The starting design is an 85-residue minibinder modelled against coenzyme PQQ synthesis protein D from Rickettsiella. Every structure and outcome here is computed, and none is measured.

Target: MIQENQFNLDAPIGLASGFRLQWEKSQARYVLLYPEGMITLNTTAAEILKLCDGYRSITTIISALHTQYKHGAILHLTEDTHHFLITALQKGWLTVF

Starting design: MARRRRRRSRPFVIEIVVRVPLGAGEIDVFVFEEVDDGFLLTVYHKREDDEDYGEPISVETYTFDEASQLSPLGRRAFRRYAELQ

Predicted complex (target, then binder):
């Protein structure tokens, strides 16, 4: 398990070079484009990645999501978002700025 | 509601597509979708400039242990899938 301390988590987070978030009309969902292909995302992942704009830290992203969703409808939002962001950073989808 | 299995990370990724160029404008497209004990792999063969995938040439479910049974191109695509998921 890679530790989160290899990243400055106070820094803004954005898409890594070569990755683009794109609306895919035929699937009616967002995909994450990368050089060799694409990753089809669920709605929650797409909403998180939209907030990874190079200006928001992990804490700011989580706060923004809490204002967008009814809290009772999305259990574990903070924990799941934190885990998603750390994993995406580790996988090279995202980078800190 | 009754007790349920412990929380697991939510499936944020529905599928991962890995494109493997074959040369001469041909490409194999490997579509991976995670299932309980492994993955569903759908493979297409097409021209790079075609937008239509056509009919898959293969649709099979594998355990992660069975990934070693894939073709050389399938194993290359699987390694990329494993890095991204």
């Amino acid at each position: 398990m890679i530790q989160e301390n290899q990243f400055n988590l106070d820094a803004p987070i954005g898409l890594a070079s070569g990755f683009r978030l794109q609306w895919e009309k035929s699937q009616a969902r967002y995909v994450l484009l990368y050089p060799e292909g694409m990753i089809t995302l669920n709605t929650t992942a797409a909403e998180i990645l939209k907030l990874c704009d190079g200006y928001r830290s992990i804490t700011t992203i989580i706060s923004a999501l809490h204002t967008q969703y009814k809290h009772g409808a999305i259990l574990h939002l903070t924990e799941d978002t934190h885990h998603f962001l750390i994993t995406a950073l580790q996988k090279g989808w995202l980078t800190v700025f | 509601m009754a007790r349920r299995r412990r929380r697991r990370s939510r499936p944020f990724v529905i599928e991962i597509v890995v494109r493997v160029p074959l040369g001469a404008g041909e490409i194999d497209v490997f579509v991976f979708e995670e299932v309980d004990d492994g993955f569903l792999l759908t493979v297409y063969h097409k021209r790079e400039d075609d937008e239509d995938y056509g009919e898959p040439i293969s649709v099979e479910t594998y355990t992660f242990d069975e990934a070693s049974q894939l073709s050389p191109l399938g194993r290359r695509a699987f390694r990329r899938y494993a890095e991204l998921q």

The binder's first strand runs alongside the target's M38–T40 strand, joined by backbone hydrogen bonds from I14, E15 and V17. In the preceding loop, binder F12 rests against target T44, A45, D80 and F84. The binder's second helix adds R80, salt-bridged to target E36, and L84, against target Y34 and I39. Each mutant is compared with the working design, the best so far.

After F12E, does binding to the target go down?

Prediction: Yes, sharply. F12 bonds through its backbone to target N42 and fills a largely nonpolar patch. With glutamate, the binder has no reliable pose, probably because a negative charge replaces the ring beside the target's acidic D80.

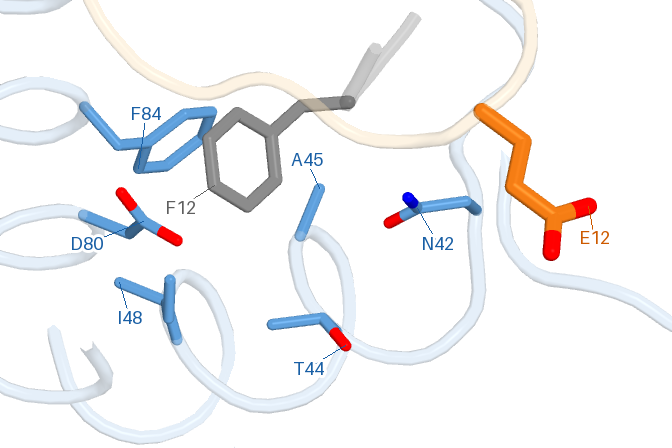
F12E overlaid on the earlier pose near target N42, D80 and F84, with the old side chain gray, the new one orange and target residues blue. These views use one predicted model apiece and draw its polar contacts as dashes; the description keeps to bonds found in a majority of the models.

How does the S9P mutant fare against the working design?

Prediction: About equally. The binder's loop residue S9 only grazes target H83, and proline makes no lasting contact, so little seems to be at stake.

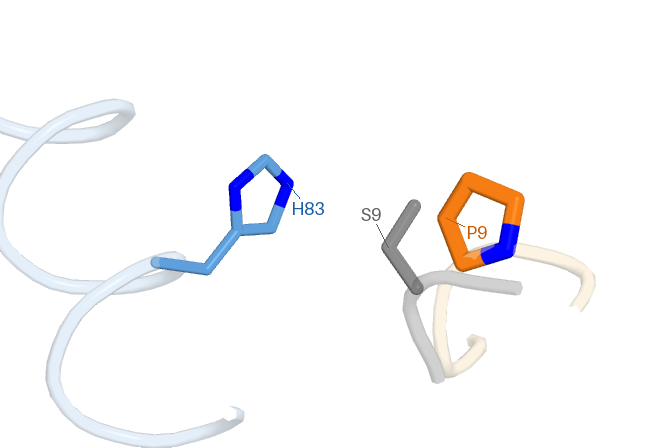
S9P beside target H83.

Would F12Y/V17A help or hurt the interaction?

Prediction: Hurt, badly. No convincing complex forms. Tyrosine adds a hydroxyl to the loop's ring, while alanine shortens a strand side chain that lies against target M38. This pair alone cannot show which is responsible.

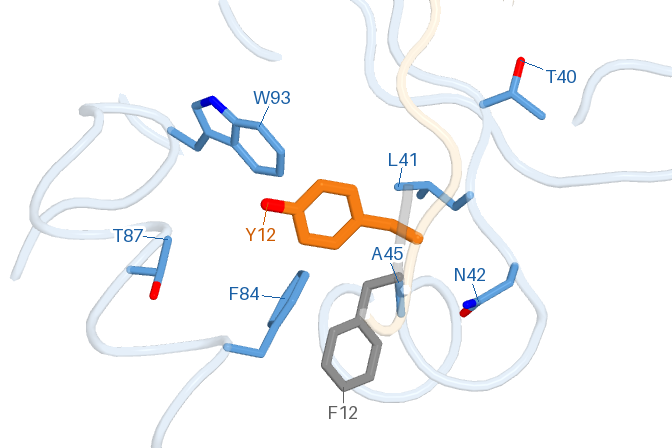
F12Y with target residues including N42, A45 and F84.

Does R4K/E15P weaken or strengthen binding?

Prediction: It weakens it greatly, and the pose becomes uncertain. Binder R4 has no regular target contact, whereas E15 pairs with the backbone of target T40. Proline lacks an amide hydrogen and distorts strands, making it the likelier culprit, though it is not tried alone.

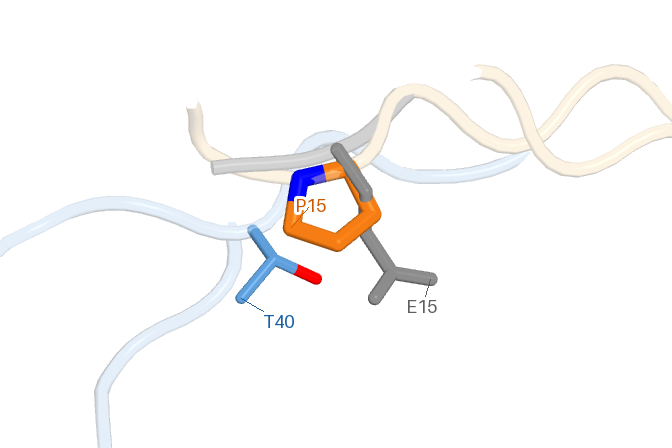
E15P overlaid on the earlier pose beside target T40.

Does I16M make this a weaker binder?

Prediction: Yes, a weaker binder. In the binder's first strand, I16 leans on target I39. Methionine keeps that contact and also reaches Y34, so lost contacts are not the explanation. Branched isoleucine may support the strand better.

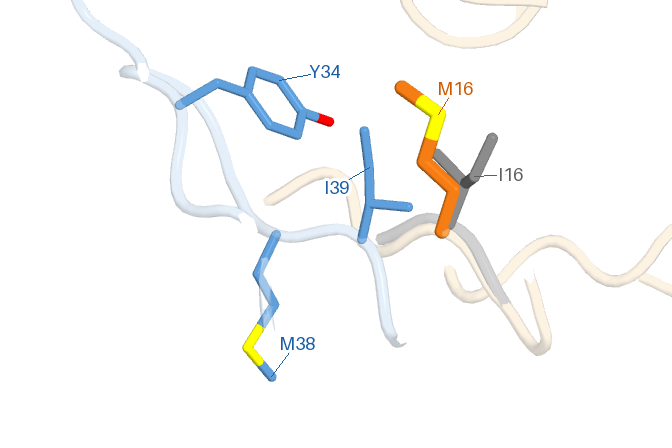
I16M among target Y34, M38 and I39.

How would binding shift with F12N/R80Y?

Prediction: It would probably weaken greatly. No dependable pose remains. Asparagine puts a small polar group on the patch around target F84, and tyrosine cannot form a salt bridge with target E36. Either loss could contribute.

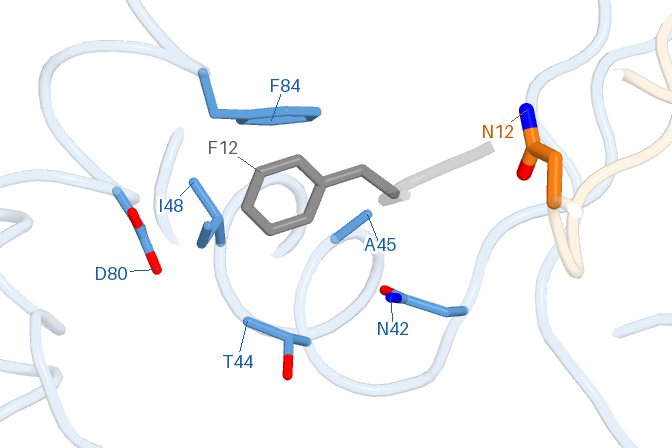
F12N overlaid on the earlier pose near target A45, D80 and F84.

After E15Q, does binding go down?

Prediction: No, it goes up. Glutamine keeps the strand's backbone bond to target T40, though glutamate's packing against that residue is gone. The contacts do not explain the gain; removing the negative charge may help. E15Q becomes the working design.

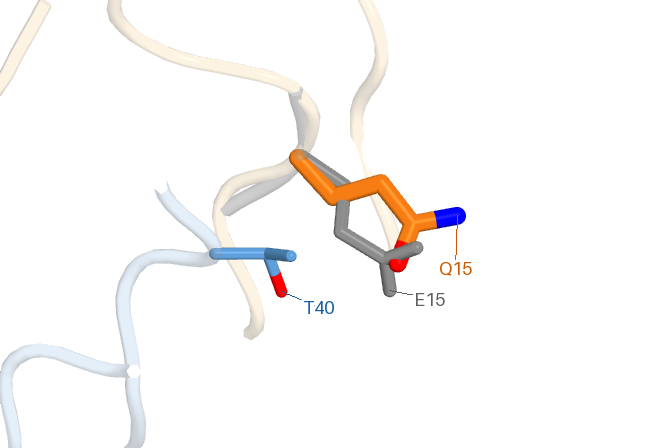
E15Q beside target T40.

How does F12M compare with the working design?

Prediction: It fares about equally. F12 now also touches target I48. Methionine keeps A45, I48, F84 and the backbone bond to N42, trading T44 and D80 for packing against N42. A long, flexible nonpolar chain can apparently replace the ring. F12 stays.

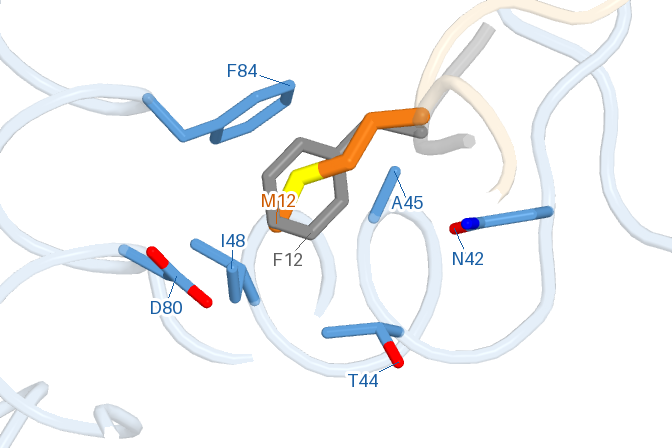
F12M near target N42, A45, I48 and F84.

Would R6L/I14H help or hurt?

Prediction: Hurt. Binder position 6 stays clear of the target either way. In the strand, histidine retains the bond and packing with target T40 but loses isoleucine's contacts with L41 and N42. That poorer fit is the likelier cause, although the substitutions are not separated.

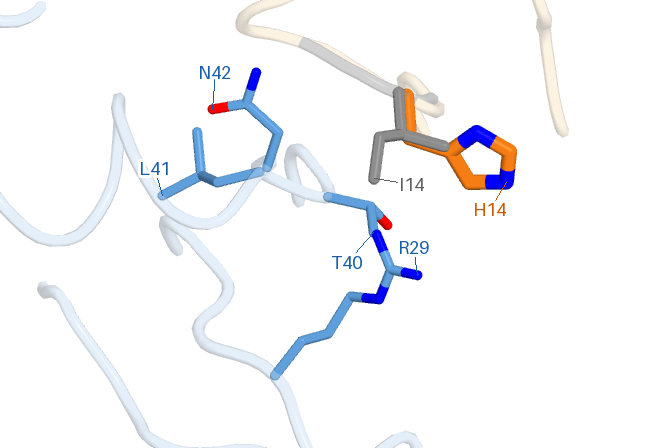
I14H near target R29, T40, L41 and N42.

Does Q15E/R80L weaken or strengthen binding?

Prediction: It weakens it. Position 15 keeps its bond to target T40 but returns to the less favored glutamate. In the binder's helix, leucine still touches target E36 without the salt bridge. Both may cost something, in unknown shares.

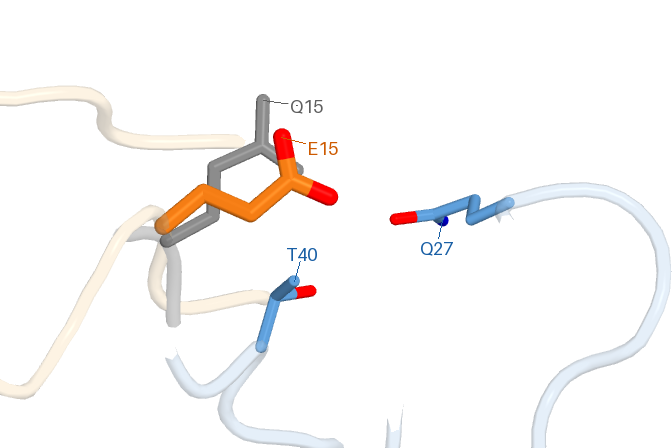
Q15E near target Q27 and T40.

Does F12L make this a weaker binder?

Prediction: Yes, weaker. Leucine keeps the bond to target N42 and contacts with T44, A45 and F84, but loses I48 and D80. Its short, forked side chain may fill the patch less well than phenylalanine or methionine.

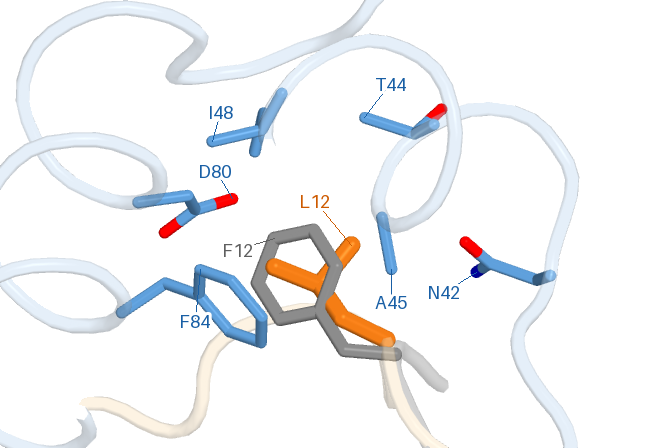
F12L near target T44, A45, I48 and F84.

How would binding shift with F12Y/Q85N?

Prediction: It would probably strengthen. Tyrosine keeps the bond to target N42 and lies against T44, A45 and F84, losing I48 and D80. The binder's last residue just brushes target K91 before and after. These contacts do not explain the gain, and neither substitution can take sole credit. Since tyrosine is tolerated here, V17A becomes the main suspect in F12Y/V17A, though the backgrounds differ. Both substitutions join E15Q in the working design.

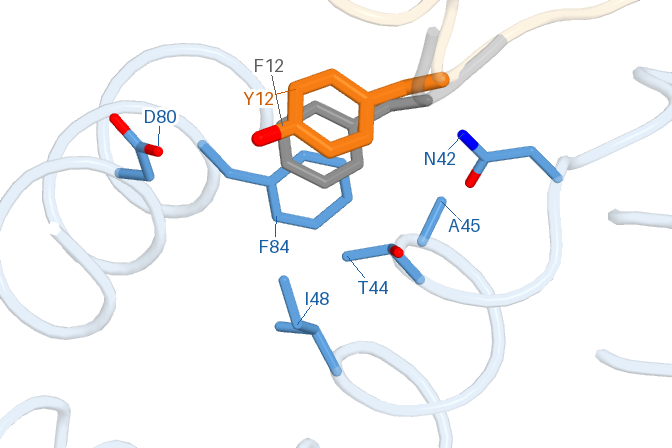
F12Y near target N42, T44, A45 and F84.

After A82D, does binding go down?

Prediction: No, it stays level. Neither residue at this position in the binder's second helix holds a target contact, which probably explains why the added charge is tolerated. A82 stays.

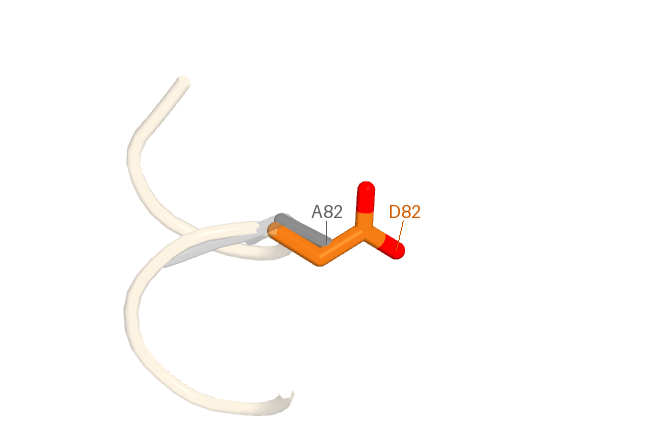
A82D, with no target residue close enough to draw.

How does the Y81F mutant fare?

Prediction: About as well as the working design. Neither ring, in the same helix, engages the target consistently, so the hydroxyl appears dispensable. Y81 stays.

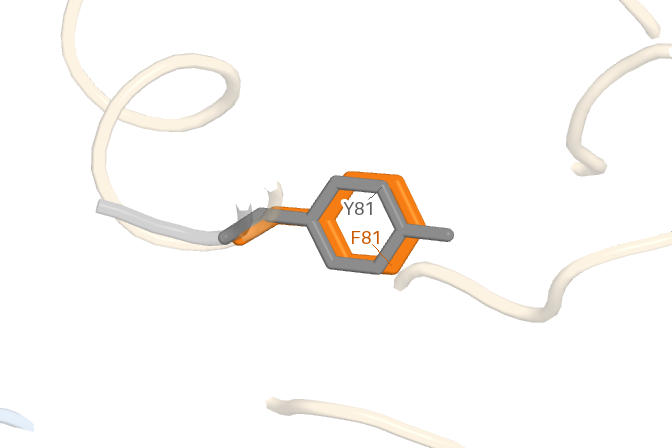
Y81F, with no target residue near enough to show.

Would E26W/D49E help or hurt?

Prediction: Neither, really. Binder position 26, in the second strand, and position 49, in a loop, lie outside the interface before and after. Even bulky tryptophan finds no partner, and neither substitution is kept.

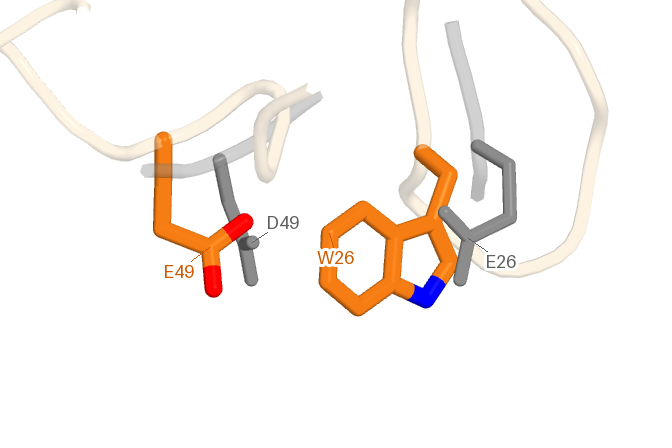
E26W/D49E, with no target residue within drawing range.

Does R8Q/Y12L weaken or strengthen binding?

Prediction: It weakens it. Binder position 8 has no stable target contact either way. Leucine touches the same target residues as tyrosine, so contacts alone do not explain the drop. The earlier F12L result suggests that leucine fits less well, though R8Q may contribute.

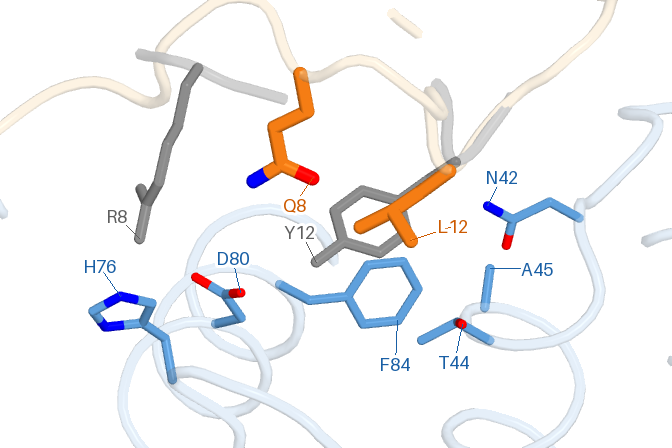
R8Q/Y12L with target residues including N42, T44, A45 and F84.

The best design overall is F12Y/E15Q/Q85N, predicted to bind far better than the start and with a confidently modelled interface.

Final design: MARRRRRRSRPYVIQIVVRVPLGAGEIDVFVFEEVDDGFLLTVYHKREDDEDYGEPISVETYTFDEASQLSPLGRRAFRRYAELN

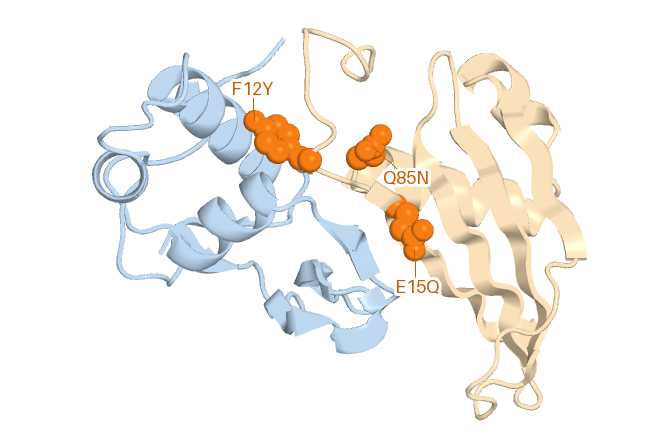
The final complex, with the target pale blue, the binder pale orange and the side chains changed from the start as orange spheres.

What does this target want from a binder?

The predictions favor an unbroken strand pairing with target M38–T40 through binder positions 14, 15 and 17, flanked by backbone bonds from position 12 to target N42 and from R19 to target E36. Along the strand, they favor branched nonpolar side chains at 14, 16 and 17, most directly shown for I16, and neutral glutamine over glutamate at 15.

Binder position 12 suits an aromatic ring or a long nonpolar chain against target A45 and F84. The final model also keeps binder V13 against target I39 and W93, L84 against F19 and Y34, and the R80 salt bridge to E36, although none is tested alone.

The predictions argue against glutamate or leucine at 12 and methionine at 16. Paired substitutions also cast suspicion on asparagine at 12, histidine at 14, proline at 15, alanine at 17 and losing the charge at 80. Changes confined to positions outside the interface bring no predicted gain.